# Mutating a minibinder against an archaeal 4Fe-4S protein

The starting design is an 89-residue minibinder that rests its first and fourth helices against the target, a 4Fe-4S dicluster domain-containing protein from Archaea. All structures and binding outcomes here are computed predictions, not measurements.

Target sequence: MITIDFDSEKIYKTGRTPINLQNFRKPLGRVHIIAERCKECGYCWTYCPREVLEKSDYVNKNGYHPPRVKKGKENDCVACGMCEAICPDFAIFVEEIKNE

Starting design: SHVRNRVTRLINRATRLVRRGSRRSRREAVRTAEETIRVVRNSHEMSRRDKREVIMRLRGIIRLVRAGTHRSRMEAFQYMPEIMMIIYQ

Structure prediction before any mutation:
């Protein structure tokens, strides 16, 4: 078991589940959240085109609520990268999950 | 798809530039949106309907970014996910 301190990423994973045929042709994404960098601007969850993200109830060291992946939406990210591009604080990153 | 990957990179670049909000960054965002229009027009991978829907939203982004206010830039952000929904459908 690996313990990640708060200088490290809190990682939410979107894994592959039994296939919806429509999802089979789309890339899958995994969102990485560095909670302590977040200043709660809300852009990432407001503008996620797949509505994968929401405001969390966690309070970081600076008093802000970072995003989290919505329960039940773990396989809905399409790795478009919009949340990463819009974040002014570099607190969220997207990894495309390869089938290889 | 080739066009999906290209448009995604361009939209994310434009998003970062609009987020920065400086006069220089806004000019670069307009140029990036114009390039995205050219990529969409020239694509053989998109239906005419999807091209029209994406280009209409890119033109909206250009107009709003040129207006130059914080509010108009925030309004432009609403078009970005709509474009993504179209190209990732």
């Amino acid at each position: 078991m690996i313990t990640i301190d708060f200088d490290s990423e809190k990682i939410y994973k979107t894994g592959r589940t039994p296939i919806n045929l429509q999802n089979f042709r789309k890339p899958l994404g995994r969102v990485h959240i560095i909670a302590e960098r977040c200043k709660e601007c809300g852009y990432c969850w407001t503008y996620c085109p797949r509505e994968v993200l929401e405001k969390s109830d966690y309070v970081n060291k600076n008093g802000y609520h970072p995003p989290r992946v919505k329960k039940g939406k773990e396989n809905d990210c399409v790795a478009c990268g919009m949340c990463e591009a819009i974040c002014p604080d570099f607190a969220i990153f997207v990894e495309e999950i390869k089938n290889e | 798809s080739h066009v999906r990957n290209r448009v995604t990179r361009l939209i994310n670049r434009a998003t970062r530039l609009v987020r920065r909000g400086s006069r220089r960054s806004r000019r670069e965002a307009v140029r990036t949106a114009e390039e995205t229009i050219r990529v969409v027009r020239n694509s053989h991978e998109m239906s005419r309907r999807d091209k029209r829907e994406v280009i209409m939203r890119l033109r909206g982004i250009i107009r709003l970014v040129r207006a130059g206010t914080h509010r108009s830039r925030m309004e432009a952000f609403q078009y970005m996910p709509e474009i993504m929904m179209i190209i990732y459908q």

Binder helix 1 runs past the target's Pro27, Cys80 and Ala85 through Pro88, forming hydrogen bonds to the backbone. Helix 4 covers a largely hydrophobic target surface that includes Tyr43, Tyr47, Pro49 and Met82. Each trial makes one mutation in the parent sequence, meaning the best design so far, and is judged against it.

## Trial 1: T15V

What happens when valine replaces Thr15 in binder helix 1?

Result: Predicted affinity rises, and T15V joins the parent sequence. Both side chains lie against the target's Ala85 and Ile86. Valine has threonine's shape with a methyl in place of the hydroxyl, which probably suits these nonpolar neighbors better.

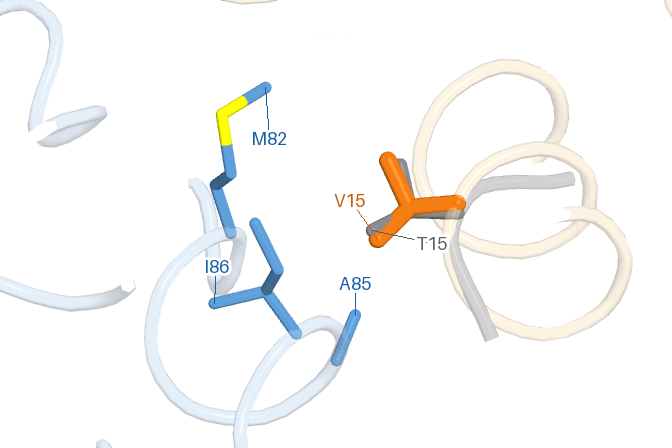
T15V beside target Met82, Ala85 and Ile86, with the old side chain gray, the new one orange and target residues blue. Throughout, dashed lines are the polar contacts of just the one model drawn; the text goes by what most predictions agree on, which may be fewer bonds.

## Trial 2: F77L

How does leucine fare in place of Phe77 in binder helix 4?

Result: F77L scores far below the parent sequence and is dropped. Phenylalanine spans the target's Tyr47 and Ile86, whereas leucine reaches only Tyr47. The broad ring appears to fill a space that leucine cannot.

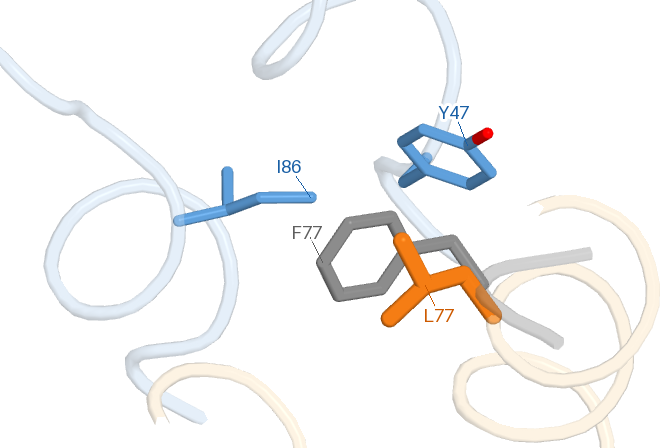
F77L with target Tyr47 and Ile86.

## Trial 3: F77V

What if binder Phe77 becomes valine?

Result: Predicted affinity falls steeply, so phenylalanine stays. Valine keeps target Ile86 but loses Tyr47, again suggesting that this position needs to bridge them.

Other contacts shift too. Binder Arg19 trades its hydrogen bonds to the target backbone at Ala85 and Cys87 for bonding at Ile86. Binder Pro81 leaves target Pro49, and the backbone of binder Tyr88 gains a hydrogen bond to target Arg50.

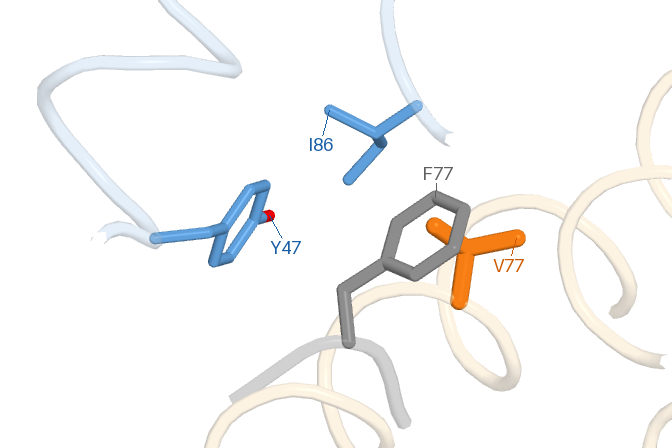
F77V with target Tyr47 and Ile86.

## Trial 4: Q78L

What does leucine do in place of Gln78 in binder helix 4?

Result: Q78L is predicted to be very damaging and is discarded. Glutamine only grazes the target's Tyr47, while leucine settles against it. That closer contact does not explain the loss, but it shows that added hydrophobic packing need not improve a prediction.

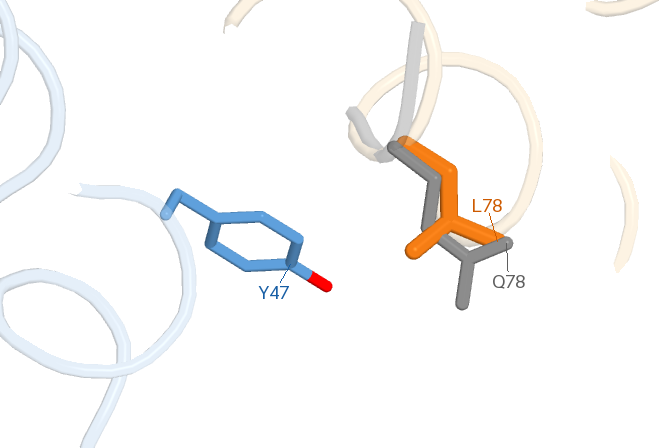
Q78L beside target Tyr47.

## Trial 5: N12Y

How does the design respond when Asn12 in binder helix 1 becomes tyrosine?

Result: It ranks far lower, and Asn12 is retained. Asparagine hydrogen-bonds to the backbone of target Cys80 and touches Ala85. Tyrosine cannot be placed reliably in the model, so the idea that its ring is too bulky here remains tentative.

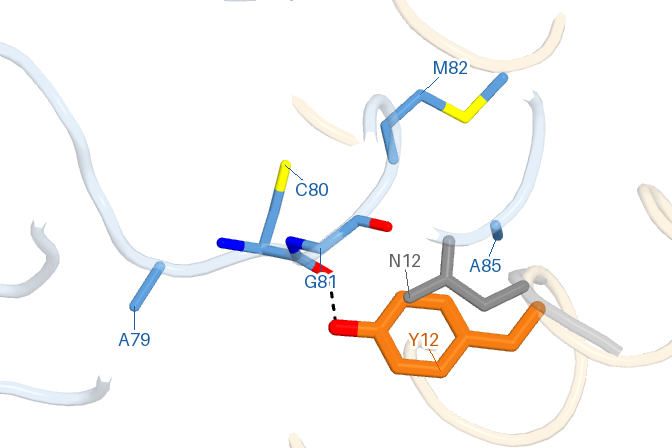
N12Y with target Ala79, Cys80, Gly81, Met82 and Ala85.

## Trial 6: P81I

What follows from exchanging Pro81 in binder helix 4 for isoleucine?

Result: Predicted affinity falls sharply, and the mutation is set aside. Isoleucine meets the same target residues as proline, namely Tyr47, Pro49 and Met82, and binder Val15 now also reaches Met82. These contacts leave the drop unexplained.

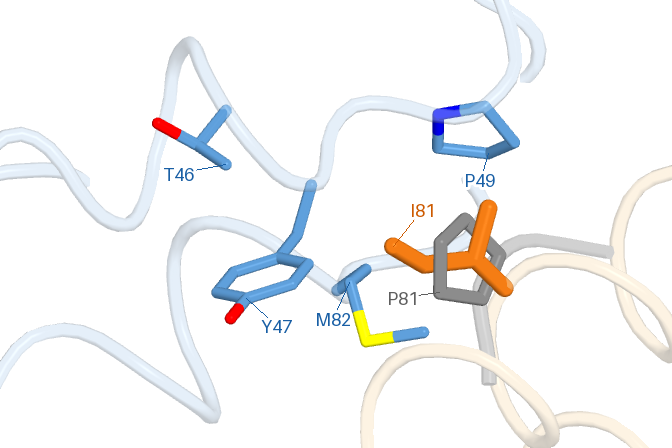
P81I among target Thr46, Tyr47, Pro49 and Met82.

## Trial 7: M85F

How does phenylalanine compare with Met85 in binder helix 4?

Result: M85F is predicted to be very harmful and is not kept. Methionine rests on the target's Pro49, which the ring hardly reaches. Binder Tyr88 also loses target Pro27, although its backbone gains a hydrogen bond to target Arg50. A flexible chain may follow this surface better than a rigid ring.

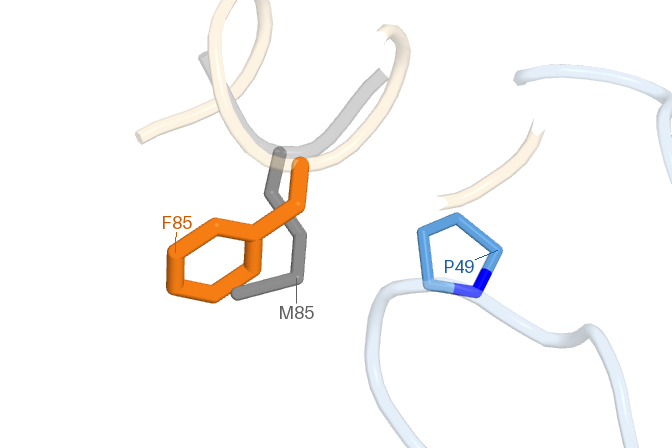
M85F beside target Pro49.

## Trial 8: M74F

What happens when Met74 in binder helix 4 becomes phenylalanine?

Result: The variant scores far below the parent sequence, so methionine remains. Either side chain leans on the target's Tyr43, and the contacts offer no clear reason for the difference.

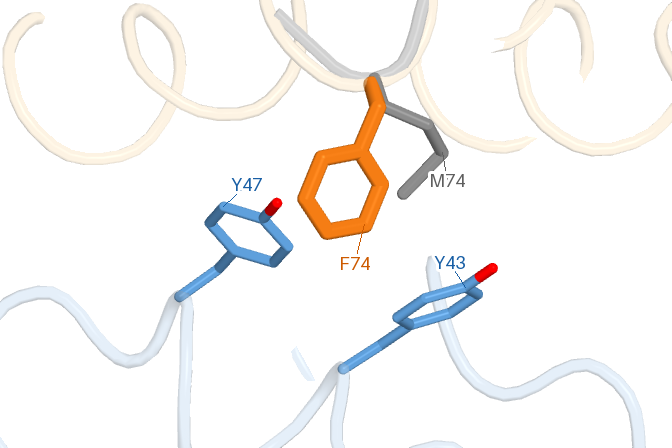
M74F with target Tyr43 and Tyr47.

## Trial 9: P81K

What if binder Pro81 becomes lysine?

Result: P81K is predicted to be advantageous and joins T15V in the parent sequence. Lysine keeps contact with the target's Tyr47 and Pro49, adds Cys48, hydrogen-bonds to the Thr46 backbone and forms a salt bridge with Glu51. Target Met82 loses contact with binder positions 81 and 84 but gains binder Val15.

Lysine's hydrocarbon stem can lie along a nonpolar surface while its charged tip reaches polar partners. Isoleucine also removed the proline and brought Val15 to target Met82, so the new polar interactions are the likelier source of the gain.

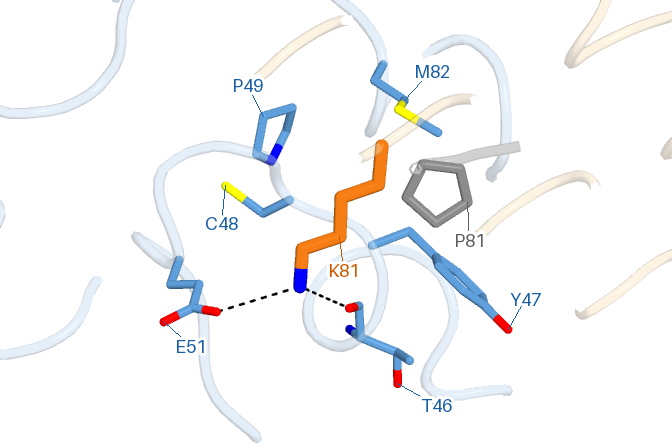
P81K among target Thr46, Tyr47, Cys48, Pro49, Glu51 and Met82.

## Trial 10: N12L

How does leucine fare in place of binder Asn12?

Result: N12L ranks about level with the parent sequence and is not adopted. Leucine gives up the hydrogen bond to the target's Cys80 backbone, keeps Ala85 and adds Gly81. Packing may compensate for the lost bond, provided the side chain is smaller than tyrosine.

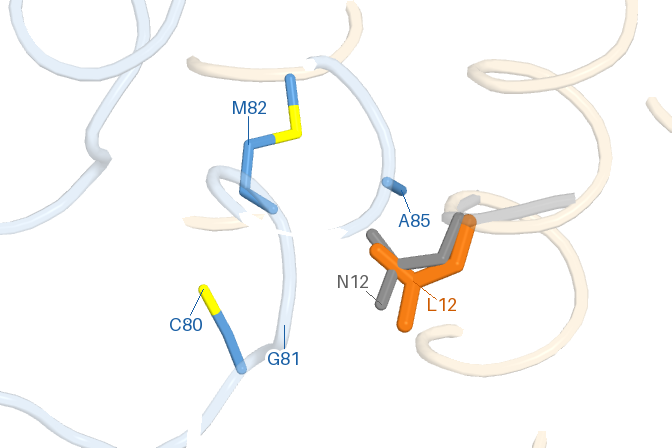
N12L with target Cys80, Gly81, Met82 and Ala85.

## Trial 11: R16L

What is the effect of changing Arg16 in binder helix 1 to leucine?

Result: The mutation is predicted to be harmless but brings no gain, so arginine stays. Contact with target Ala85 becomes marginal, while binder Arg19 picks up packing against target Cys87. Arg16's contact seems either minor or easily offset.

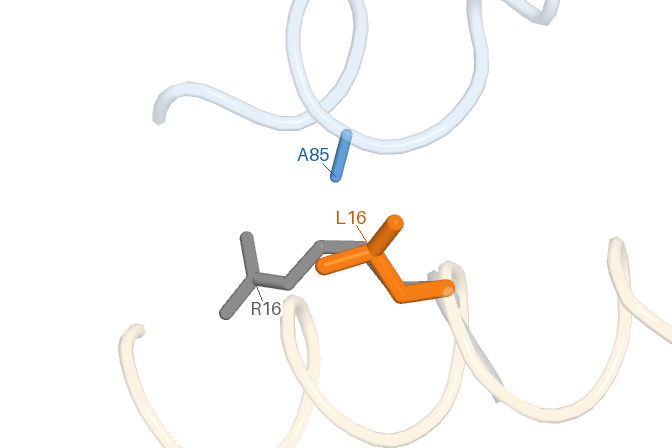
R16L beside target Ala85.

## Trial 12: E45L

What happens when leucine replaces Glu45 in a binder loop?

Result: Predicted affinity hardly moves, and the parent sequence stands. Glu45 shares a backbone-to-backbone hydrogen bond with target Leu21 and lies against Phe24. Leucine holds no persistent contact with the target, suggesting that those interactions contribute little.

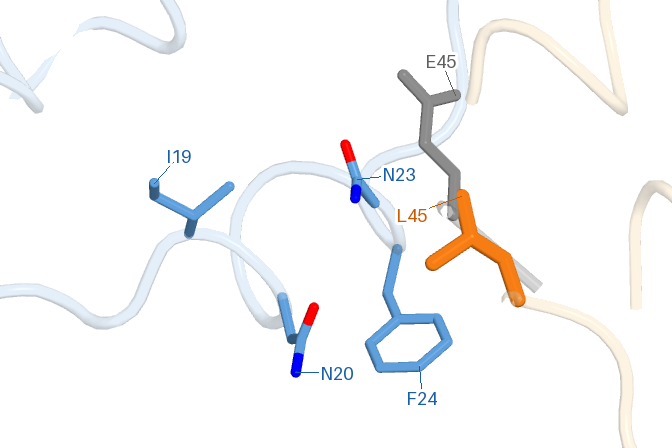
E45L with target Ile19, Asn20, Asn23 and Phe24.

## Trial 13: M84H

How does histidine compare with Met84 in binder helix 4?

Result: M84H scores about the same and is not carried forward. Histidine preserves the contacts with target Pro49 and Cys80 and adds Met82. The extra packing may be balanced by the cost of placing a more polar ring on a hydrophobic patch.

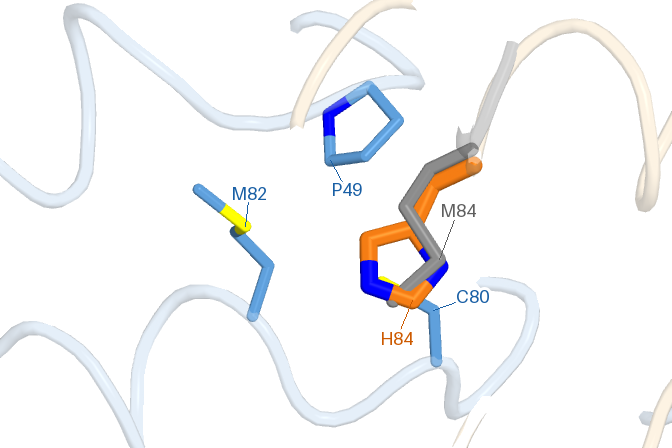
M84H with target Pro49, Cys80 and Met82.

## Trial 14: M74F

What does phenylalanine do in place of binder Met74 now that the parent sequence carries Lys81?

Result: This time M74F is predicted to be tolerated, with no clear gain, and Met74 stays. The ring keeps methionine's contact with target Tyr43 and also reaches Tyr47, which it did not in trial 8. The backgrounds differ only by P81K, so position 81 may influence how the ring fits beside these tyrosines.

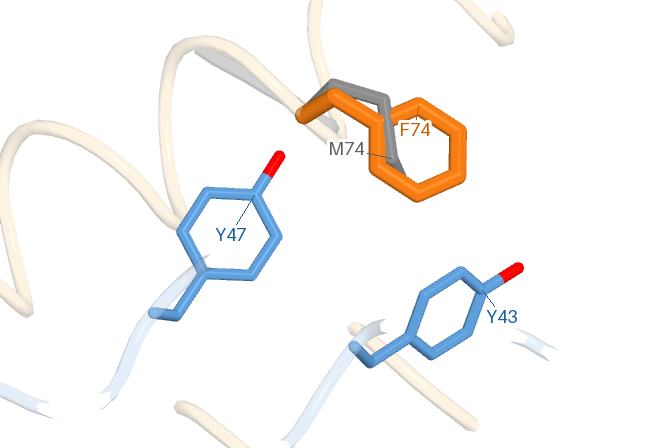
M74F beside target Tyr43 and Tyr47.

## Trial 15: I87Y

What if Ile87 in binder helix 4 becomes tyrosine?

Result: The design ranks roughly alongside the parent sequence, which is retained. Isoleucine touches the target's Leu21, whereas tyrosine finds no lasting partner on the target. This hydrophobic contact therefore looks dispensable.

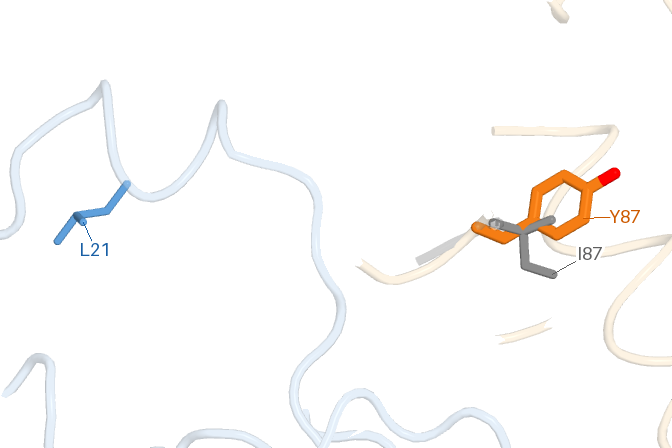
I87Y with target Leu21.

## Trial 16: E45I

How does isoleucine fare in place of binder Glu45?

Result: Predicted affinity is essentially unchanged, and E45I is left out. The backbone hydrogen bond with target Leu21 and the contact with Phe24 both disappear. Like leucine, this hydrophobic residue gains no stable hold on the target loop.

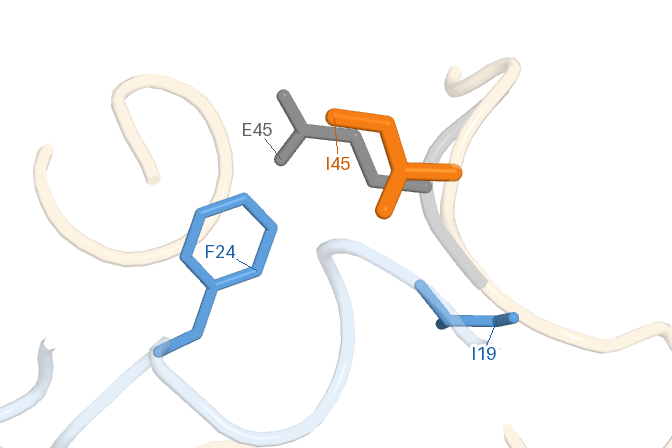
E45I with target Ile19 and Phe24.

## Trial 17: E45K

What follows from reversing the charge of binder Glu45 with lysine?

Result: E45K is predicted to be neither helpful nor harmful, so glutamate remains. Lysine gives up the contacts with target Leu21 and Phe24 without consistently making others. Acidic, basic and hydrophobic residues all score alike, implying little preference here.

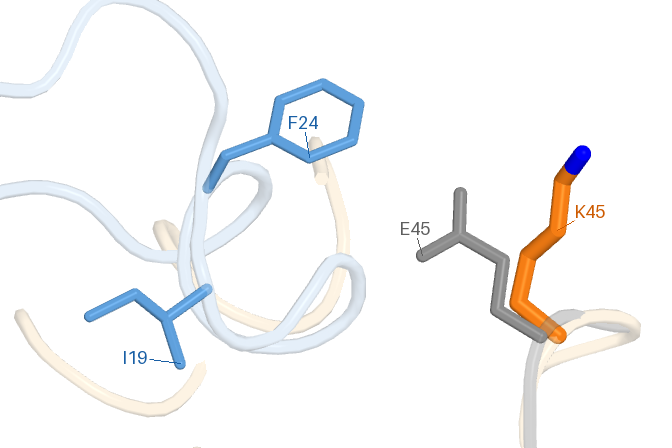
E45K with target Ile19 and Phe24.

## The final design: T15V and P81K

The best design carries T15V and P81K. It ranks far higher than the starting design, and its interface is predicted with confidence.

Final sequence: SHVRNRVTRLINRAVRLVRRGSRRSRREAVRTAEETIRVVRNSHEMSRRDKREVIMRLRGIIRLVRAGTHRSRMEAFQYMKEIMMIIYQ

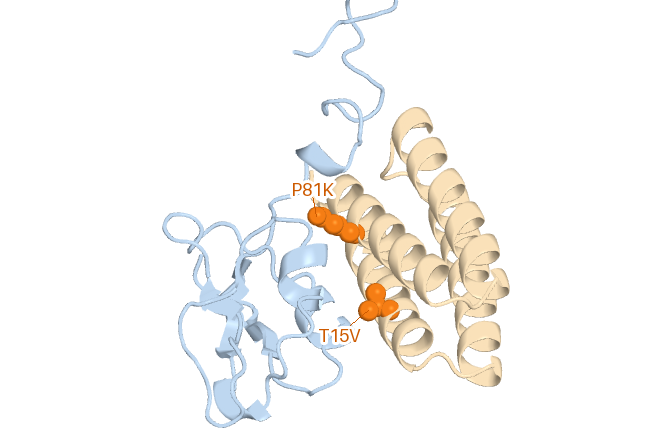
The whole final complex, with the target pale blue, the binder pale orange and the side chains changed by T15V and P81K as orange spheres.

## What this target wants from a binder

The predictions favor closely fitted packing from helices 1 and 4, supported by well-placed polar groups. Binder position 15 does better with nonpolar valine against target Ala85 and Ile86. At binder position 81, the favored residue is lysine, long enough to cross target Tyr47 and Pro49 and pair with Glu51.

Binder Phe77 appears to need its ring to bridge target Tyr47 and Ile86, while flexible Met85 suits target Pro49. Binder position 12 accepts the medium-sized asparagine or leucine. The binder's Arg19 bonds to the target backbone and its Tyr88 covers target Pro27, Val78 and Cys80, though neither is tested by mutation.

In the binder, the predictions disfavor leucine or valine at 77, tyrosine at 12, leucine at 78, isoleucine at 81 and phenylalanine at 85. Phenylalanine at 74 is tolerated alongside Lys81 but not Pro81. Positions 16, 45, 84 and 87 accept the substitutions tried without benefit. Adding bulk or hydrophobicity alone is an unreliable route to higher predicted affinity.